# A nanobody against a Pseudomonas CbrC family protein

Target, the CbrC family protein (possibly one domain of it): MKELPAFEYFSDPYSHHAFIQEDMLCDCCSTVSSYYHVALSNLDGGDEVHICPACVADGSAAKRFDLVFNEIDGDVSQTIRDIIEHKTPGIISWQEHSWEVHCKDACIYLGQADAQDLANASHSNKASWMNDFGRSVDEWASFIEGRPNEDFVVDKYQCRHCGETVLVYDLS

Starting binder, a 115-residue nanobody: QVQLVESGGGLVQAGGSLRLSCAASGFSISRQRMYWYRQAPGKEREWVAAISKRGRRTEYADSVKGRFTISRDNAKNTVYLQMNSLKPEDTAVYYCYVNLFGDYWGQGTQVTVSA

A model of the two together, with the target as the first chain:
């Protein structure tokens, strides 16, 4: 079994479902892999391609299939932008997403938030939620009751410079 | 308090153009997918257009593709619908809509297209 690459900005993508575990021939390098990422090629009207972790990590699949795995807006260097867009597996998302930026760097994606993450949300997390959804802080306790659930996903990021956690709500 | 206020409706002859605005208050649209719907007399409300959180993707009902353009200005907290080549069948009340863990609708603006 080949050693699996780690990703600088995606914490443990194997346990967070960025890859499907199944033996398959990688569409990029033609080597058998036990894991693959699913993407849509930009070259032939969106044909599905299956990409091994190594070809995601080194950017060869993004180059070969003209892929952008993740979009990122905000004030980051072109080097960081290239890593997120071309060398980091795509996050599963119901809607358009843009990778979170903080302290002029990409945040680390930590997977989907769970009930404990919502219970421990910071004042900053709640303030952003209030502004984005027109809610008051008094509504937070009832909002998180029985959540997360199948109606929406909360993505968790963390700034690797200041440690600030960012919660992002992905509604269907 | 969340509020959506549509404006820019009116009476226009077929082939003409109108630009609708939806001014939002009580929340920031910058992280929200925004929608336009319309309702003709005696008909059910129907989806017209949608624009993604960042504005990179737009979607349209088949009946309006190529004629209508949805856009957003996050600094003004406002969504727009540019309607060109208007037809009598576009006559309806046009509503702005957002999902904020619940449905929020504007009061609507009337568009009337005469033959």

The site has an acidic region, including target Glu71, Asp73 and Glu96, which faces the binder's CDR2 loop. CDR3 meets a hydrophobic patch around target Phe133, Phe143, Phe152 and Leu171, while CDR1 lies along target Asn131 to Phe133.

Numbering is sequential along each chain and follows no antibody scheme. Edits always refer to the binder, and each trial is compared with the baseline, the best design so far. All structures and binding effects are computed predictions, not measurements.

## CDR3 and neighbouring loops

Trial 1, S28Y/N99F/L100F, scores far below the baseline. Before the edits, binder Ser28 makes a backbone hydrogen bond with target Asn131, Asn99 grazes target Leu171, and Leu100 rests against target Phe133 while its backbone bonds to Arg135. The variant has no reliable pose. Three new rings may crowd the interface, but none can be blamed individually.

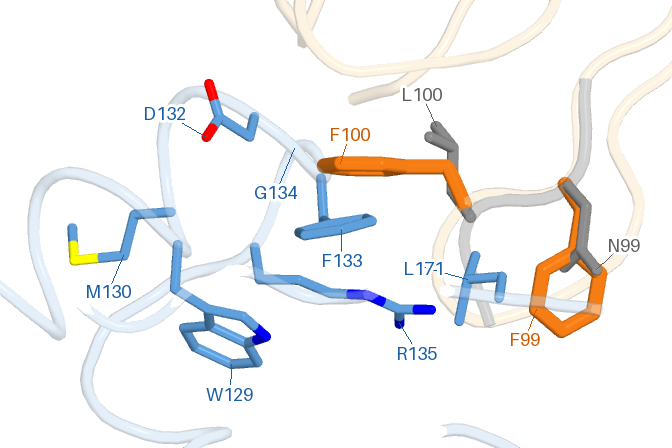
N99F and L100F overlaid on the earlier pose near target Phe133, Arg135 and Leu171, with old side chains gray, new ones orange and target residues blue. These views use one predicted model apiece and draw its polar contacts as dashes; only those that persist from model to model count as bonds in the text.

In trial 2, F101Y is expected to hurt. Binder Phe101 sits among target Phe133, Phe143, Phe152, Tyr169 and Leu171. Tyrosine keeps most of these and hydrogen-bonds to the backbone of target Asp151, but loses Tyr169, while binder Phe27 and Gln32 slip off target Phe133. The hydroxyl may fit poorly in this greasy patch.

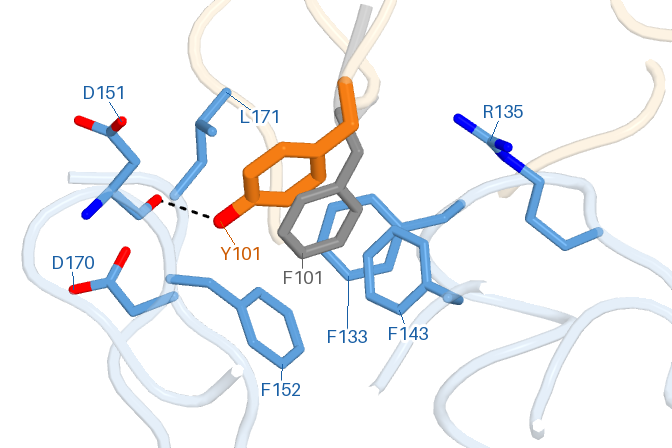
F101Y with target Phe133, Phe143, Asp151, Phe152 and Leu171.

Q32N/K53R/N99D, trial 3, scores about level with the baseline, which stays. The shorter binder Asn32 still touches target Phe133 but loses the hydrogen bond to Asp132's backbone, which binder Ser28 now engages. Binder Arg53 bonds to target Glu96, as the lysine did, and Asp99 remains peripheral. Small gains and losses may cancel.

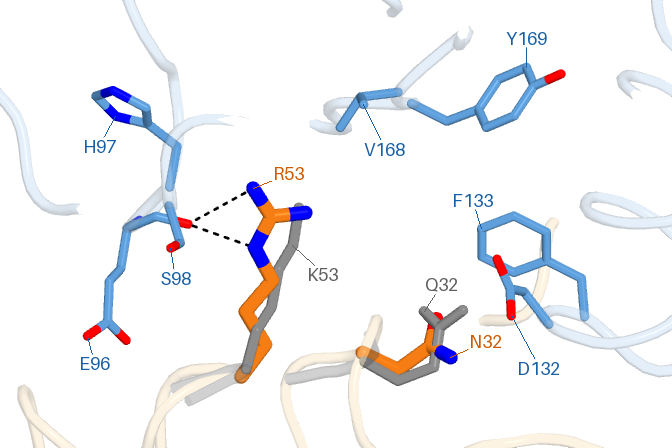
K53R and Q32N with target Glu96, Asp132 and Phe133.

Trial 4 combines R54S/N99D/F101Y and scores above the baseline. Binder position 54 gives up its salt bridge to target Asp73, but the serine keeps the backbone bond to target Glu96 and adds another hydrogen bond to it. Binder Asp99 only brushes target Leu171, and Tyr101 retains the aromatic's contacts except target Tyr169. Binder Phe27 loosens from target Phe133. Since F101Y alone scores lower, the gain plausibly comes from R54S, N99D or the combination. All three edits enter the baseline.

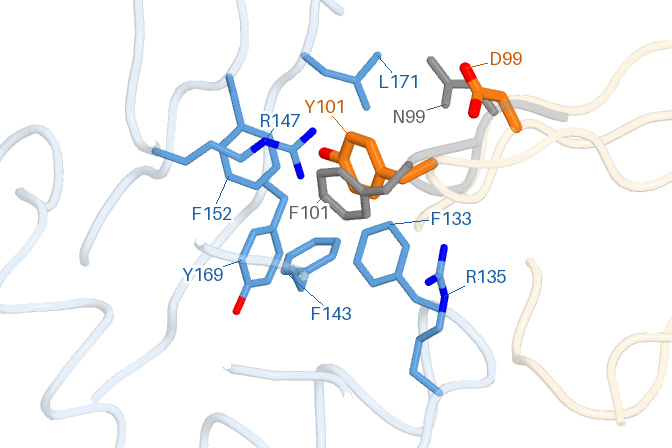
F101Y and N99D with target Phe133, Phe143, Phe152 and Leu171.

## CDR1 along the target helix

With S30T in trial 5, the prediction is essentially unchanged, and the edit is not kept. Binder Ser30 grazes target Asp132, and threonine makes no lasting contact, so little seems to depend on this side chain.

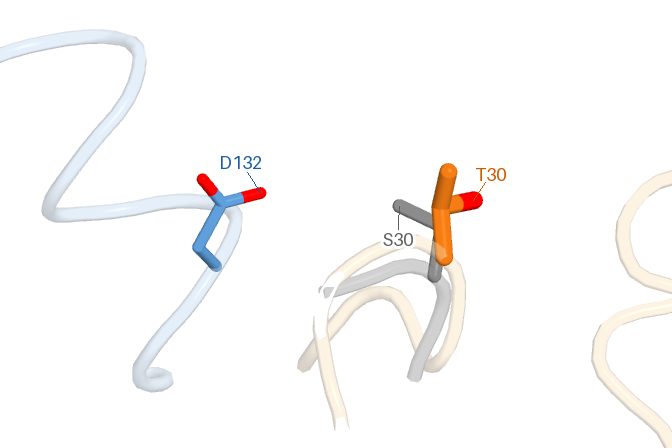
S30T beside target Asp132.

F27Q, in trial 6, is expected to hurt severely. Binder Phe27 only skims target Asn131 to Gly134, yet with glutamine the complex cannot be placed confidently. Such light contacts do not explain the loss. The ring may instead support the shape of CDR1.

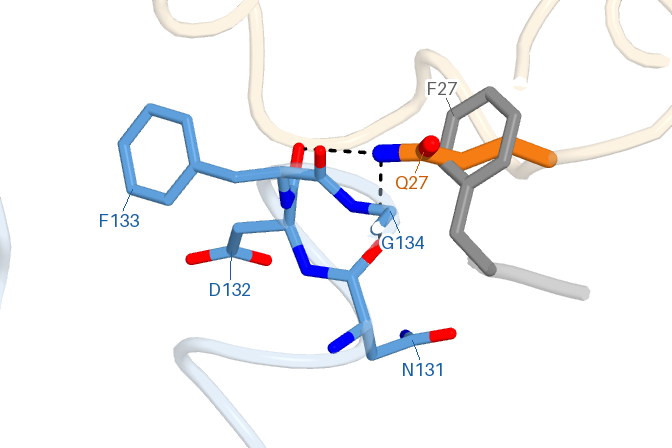
F27Q beside target Asn131, Asp132, Phe133 and Gly134.

Trial 7 tries F27K, which scores far below the baseline. Lysine is flexible and charged where the ring was rigid and hydrophobic, and again no dependable pose emerges. This fits a structural role for binder Phe27.

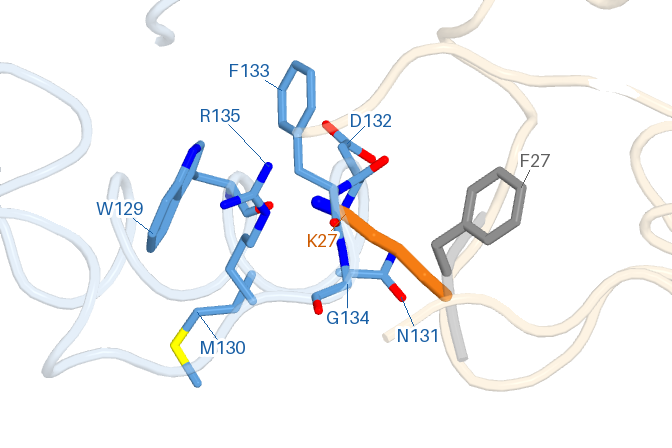
F27K overlaid on the earlier pose, near target Asn131 to Gly134.

## The acidic region and the hydrophobic patch

In trial 8, R56E is expected to hurt greatly. Binder Arg56 forms salt bridges with target Glu71, Asp73 and Glu96, whereas glutamate puts a negative charge beside Asp73. The pose shifts: binder Glu56 pairs with target Arg81, and binder Ser52 loses target Glu96. New salt bridges elsewhere apparently cannot make up for reversing the charge at this acidic cluster.

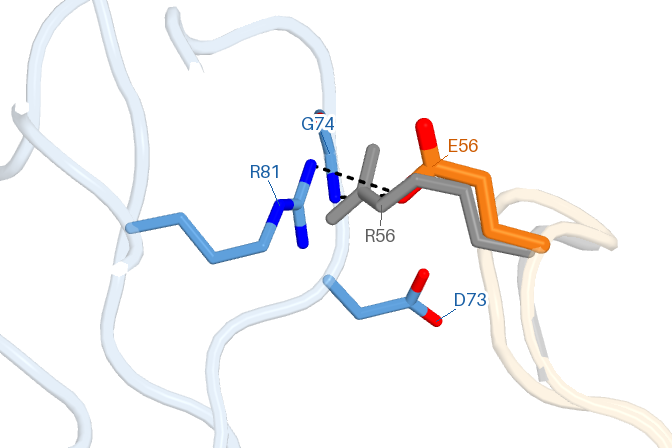
R56E with target Asp73, Gly74 and Arg81, the old binder overlaid on the new pose.

Y101F scores above the baseline in trial 9 and is carried forward. Both rings contact target Phe133, Phe143, Phe152 and Leu171, with the same backbone bond to target Arg135, so the contacts do not explain the difference. Phenylalanine probably avoids the cost of burying a hydroxyl, in agreement with trial 2.

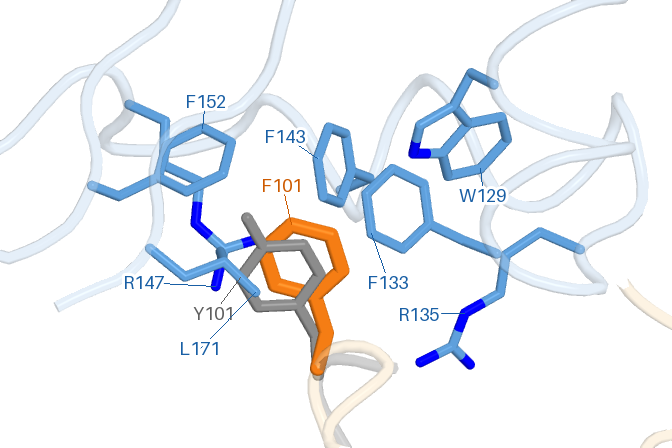
Y101F with target Phe133, Arg135, Phe143, Phe152 and Leu171.

Trial 10, Q32K/S54R/F101Y, lands far below the baseline. Binder Lys32 lacks the glutamine's hydrogen bond to target Asp132. Binder Arg54 bridges to target Asp73 but drops the serine's bond to Glu96, which binder Arg56 also loses. Binder Tyr101 trades target Phe133 and Phe152 for Arg147. All three loops are disturbed, and their shares of the loss cannot be separated.

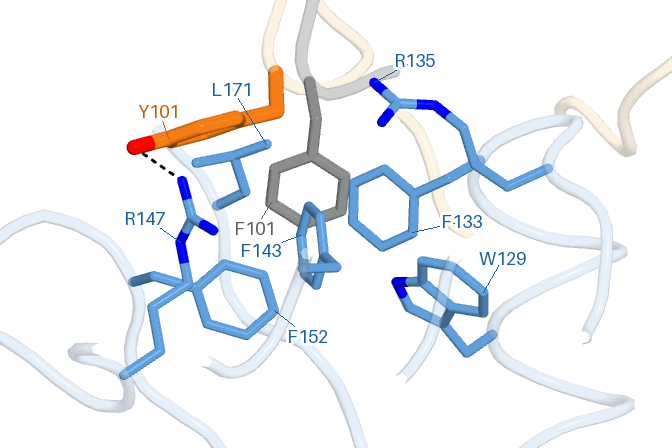
F101Y with target Phe133, Phe143, Arg147 and Phe152.

## CDR2 and its flanking contacts

For trial 11, F27Q/S52A/R57L is expected to hurt badly. Alanine cannot make binder Ser52's hydrogen bond to target Glu96, nor can leucine make the salt bridge that binder Arg57 now has with target Glu71. The pose becomes uncertain, but F27Q does that alone, so little is learned about the other two edits.

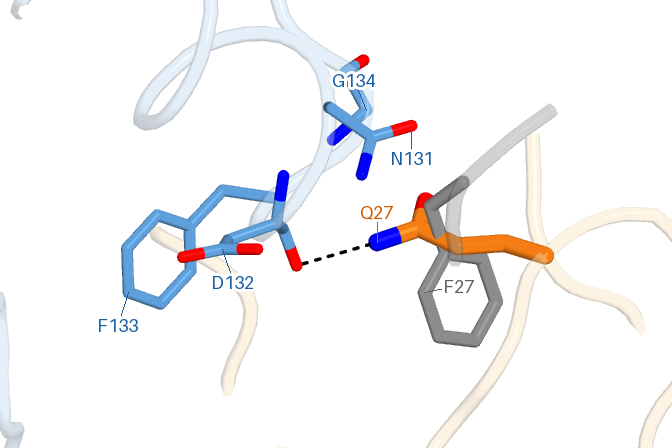
F27Q next to target Asn131 through Gly134.

S52R, trial 12, scores below the baseline. The arginine replaces the serine's hydrogen bond to target Glu96 with a salt bridge, but binder Arg56 loses its bridges to both Glu71 and Glu96. The bulky newcomer seems to displace a better-placed neighbour.

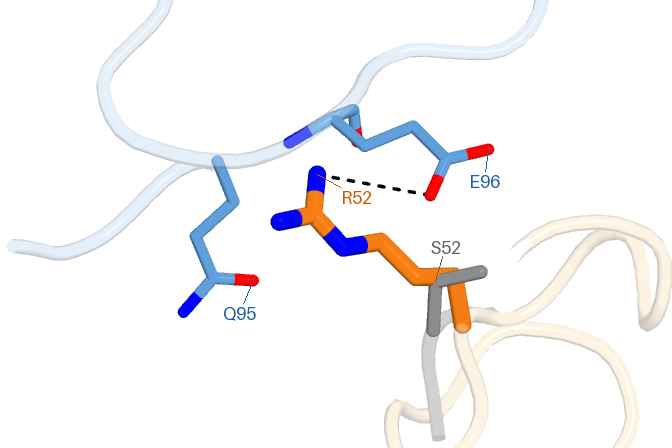
S52R with target Gln95 and Glu96.

Trial 13 makes R56I, which is expected to hurt. Isoleucine merely leans on target Asp73, and the arginine's salt bridges are gone. The loss is smaller than with glutamate, suggesting that removing the positive charge costs less than reversing it.

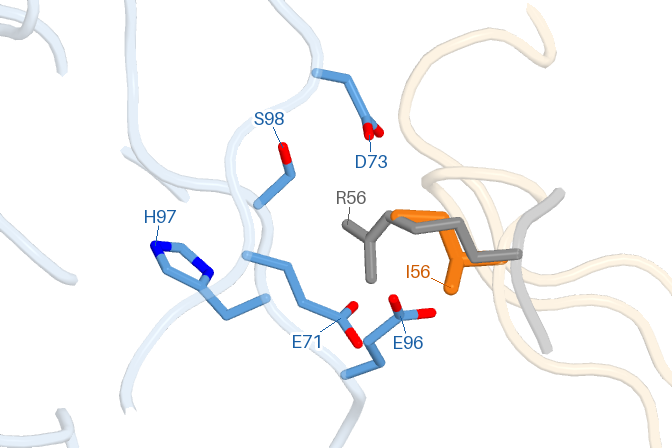
R56I with target Glu71, Asp73 and Glu96.

## Contacts across the loops

In trial 14, F27Q/S28Y/R57K scores far below the baseline. With no trustworthy pose, it is unclear whether binder Tyr28 keeps the backbone bond to target Asn131, or whether Lys57 reaches target Glu71. F27Q could account for the result by itself.

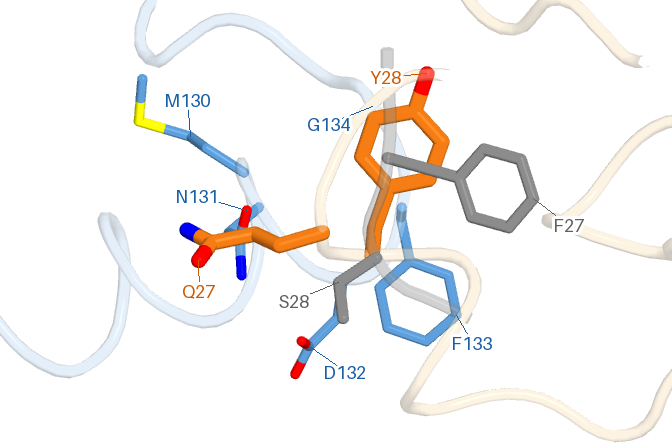
F27Q and S28Y overlaid on the earlier pose, near target Asn131, Asp132 and Phe133.

F27R/R31K/S54M is expected to hurt heavily in trial 15. In the baseline, binder Arg31 bridges to target Glu100 and Asp132, and Ser54 bonds to target Glu96. The variant has no settled placement. Losing binder Phe27 is a likely cause, although this trial does not isolate it.

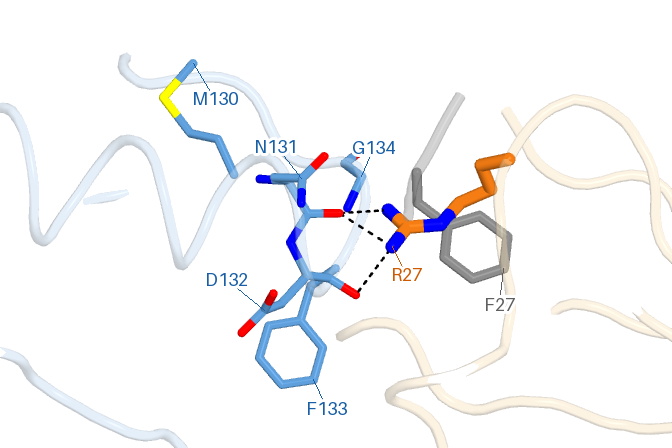
F27R near target Asn131, Asp132, Phe133 and Gly134.

Trial 16, R31K/R57Y/G102Y, scores below the baseline. Binder Lys31 keeps the salt bridge to target Glu100 but not to Asp132. Binder Tyr57 swaps the bridge to target Glu71 for a hydrogen bond and touches Glu96. Binder Tyr102 presses on target Arg135, which the glycine hardly reached, while binder Phe101 loses its backbone bond to that residue. The added packing apparently does not repay the lost polar contacts.

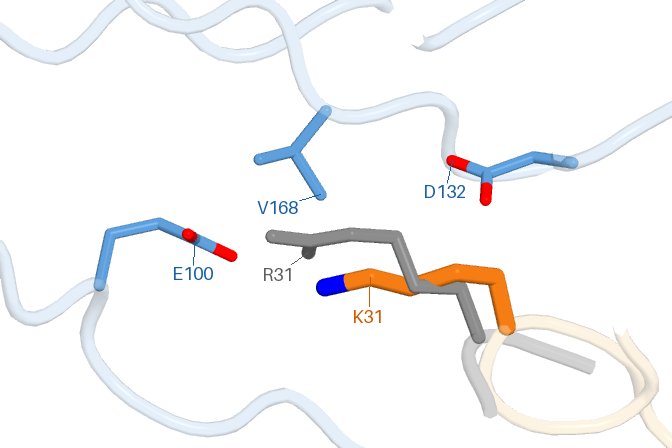
R31K with target Glu100 and Asp132.

## What the target wants

The best design is the trial 9 baseline: QVQLVESGGGLVQAGGSLRLSCAASGFSISRQRMYWYRQAPGKEREWVAAISKSGRRTEYADSVKGRFTISRDNAKNTVYLQMNSLKPEDTAVYYCYVDLFGDYWGQGTQVTVSA

It differs from the start by R54S/N99D, scores above it and has a confidently predicted interface. Neither edit is tested alone, so they share the credit.

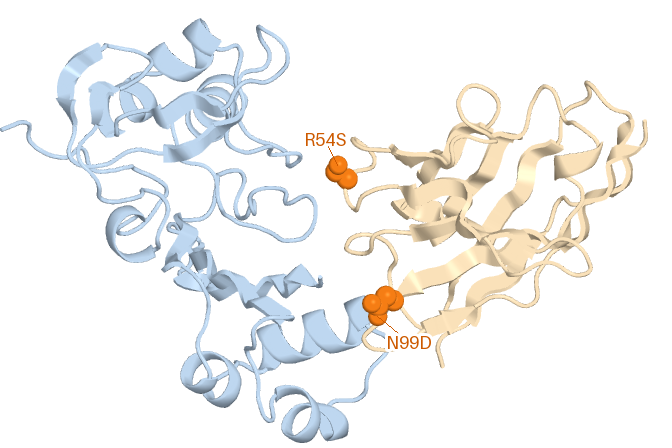
The final complex, with the target pale blue, the binder pale orange and the side chains changed from the start as orange spheres.

At the hydrophobic patch, the predictions favor phenylalanine over tyrosine at binder position 101, with Leu100 beside it and both backbones bonded to target Arg135. At the acidic region, they favor a positive charge at binder position 56, where arginine reaches target Glu71, Asp73 and Glu96. Small, polar Ser52 and Ser54 hold target Glu96, and Arg57 pairs with target Glu71, though the evidence for positions 54 and 57 comes only from combined edits.

In CDR1, the predictions favor keeping binder Phe27 despite its light contact. Binder Ser28, Arg31 and Gln32 supply polar links to target Asn131, Asp132 and Glu100, while position 30 tolerates threonine. They argue against polar or charged replacements at binder position 27, an acidic or hydrophobic residue at 56, and an arginine at 52 that gains a salt bridge at its neighbour's expense.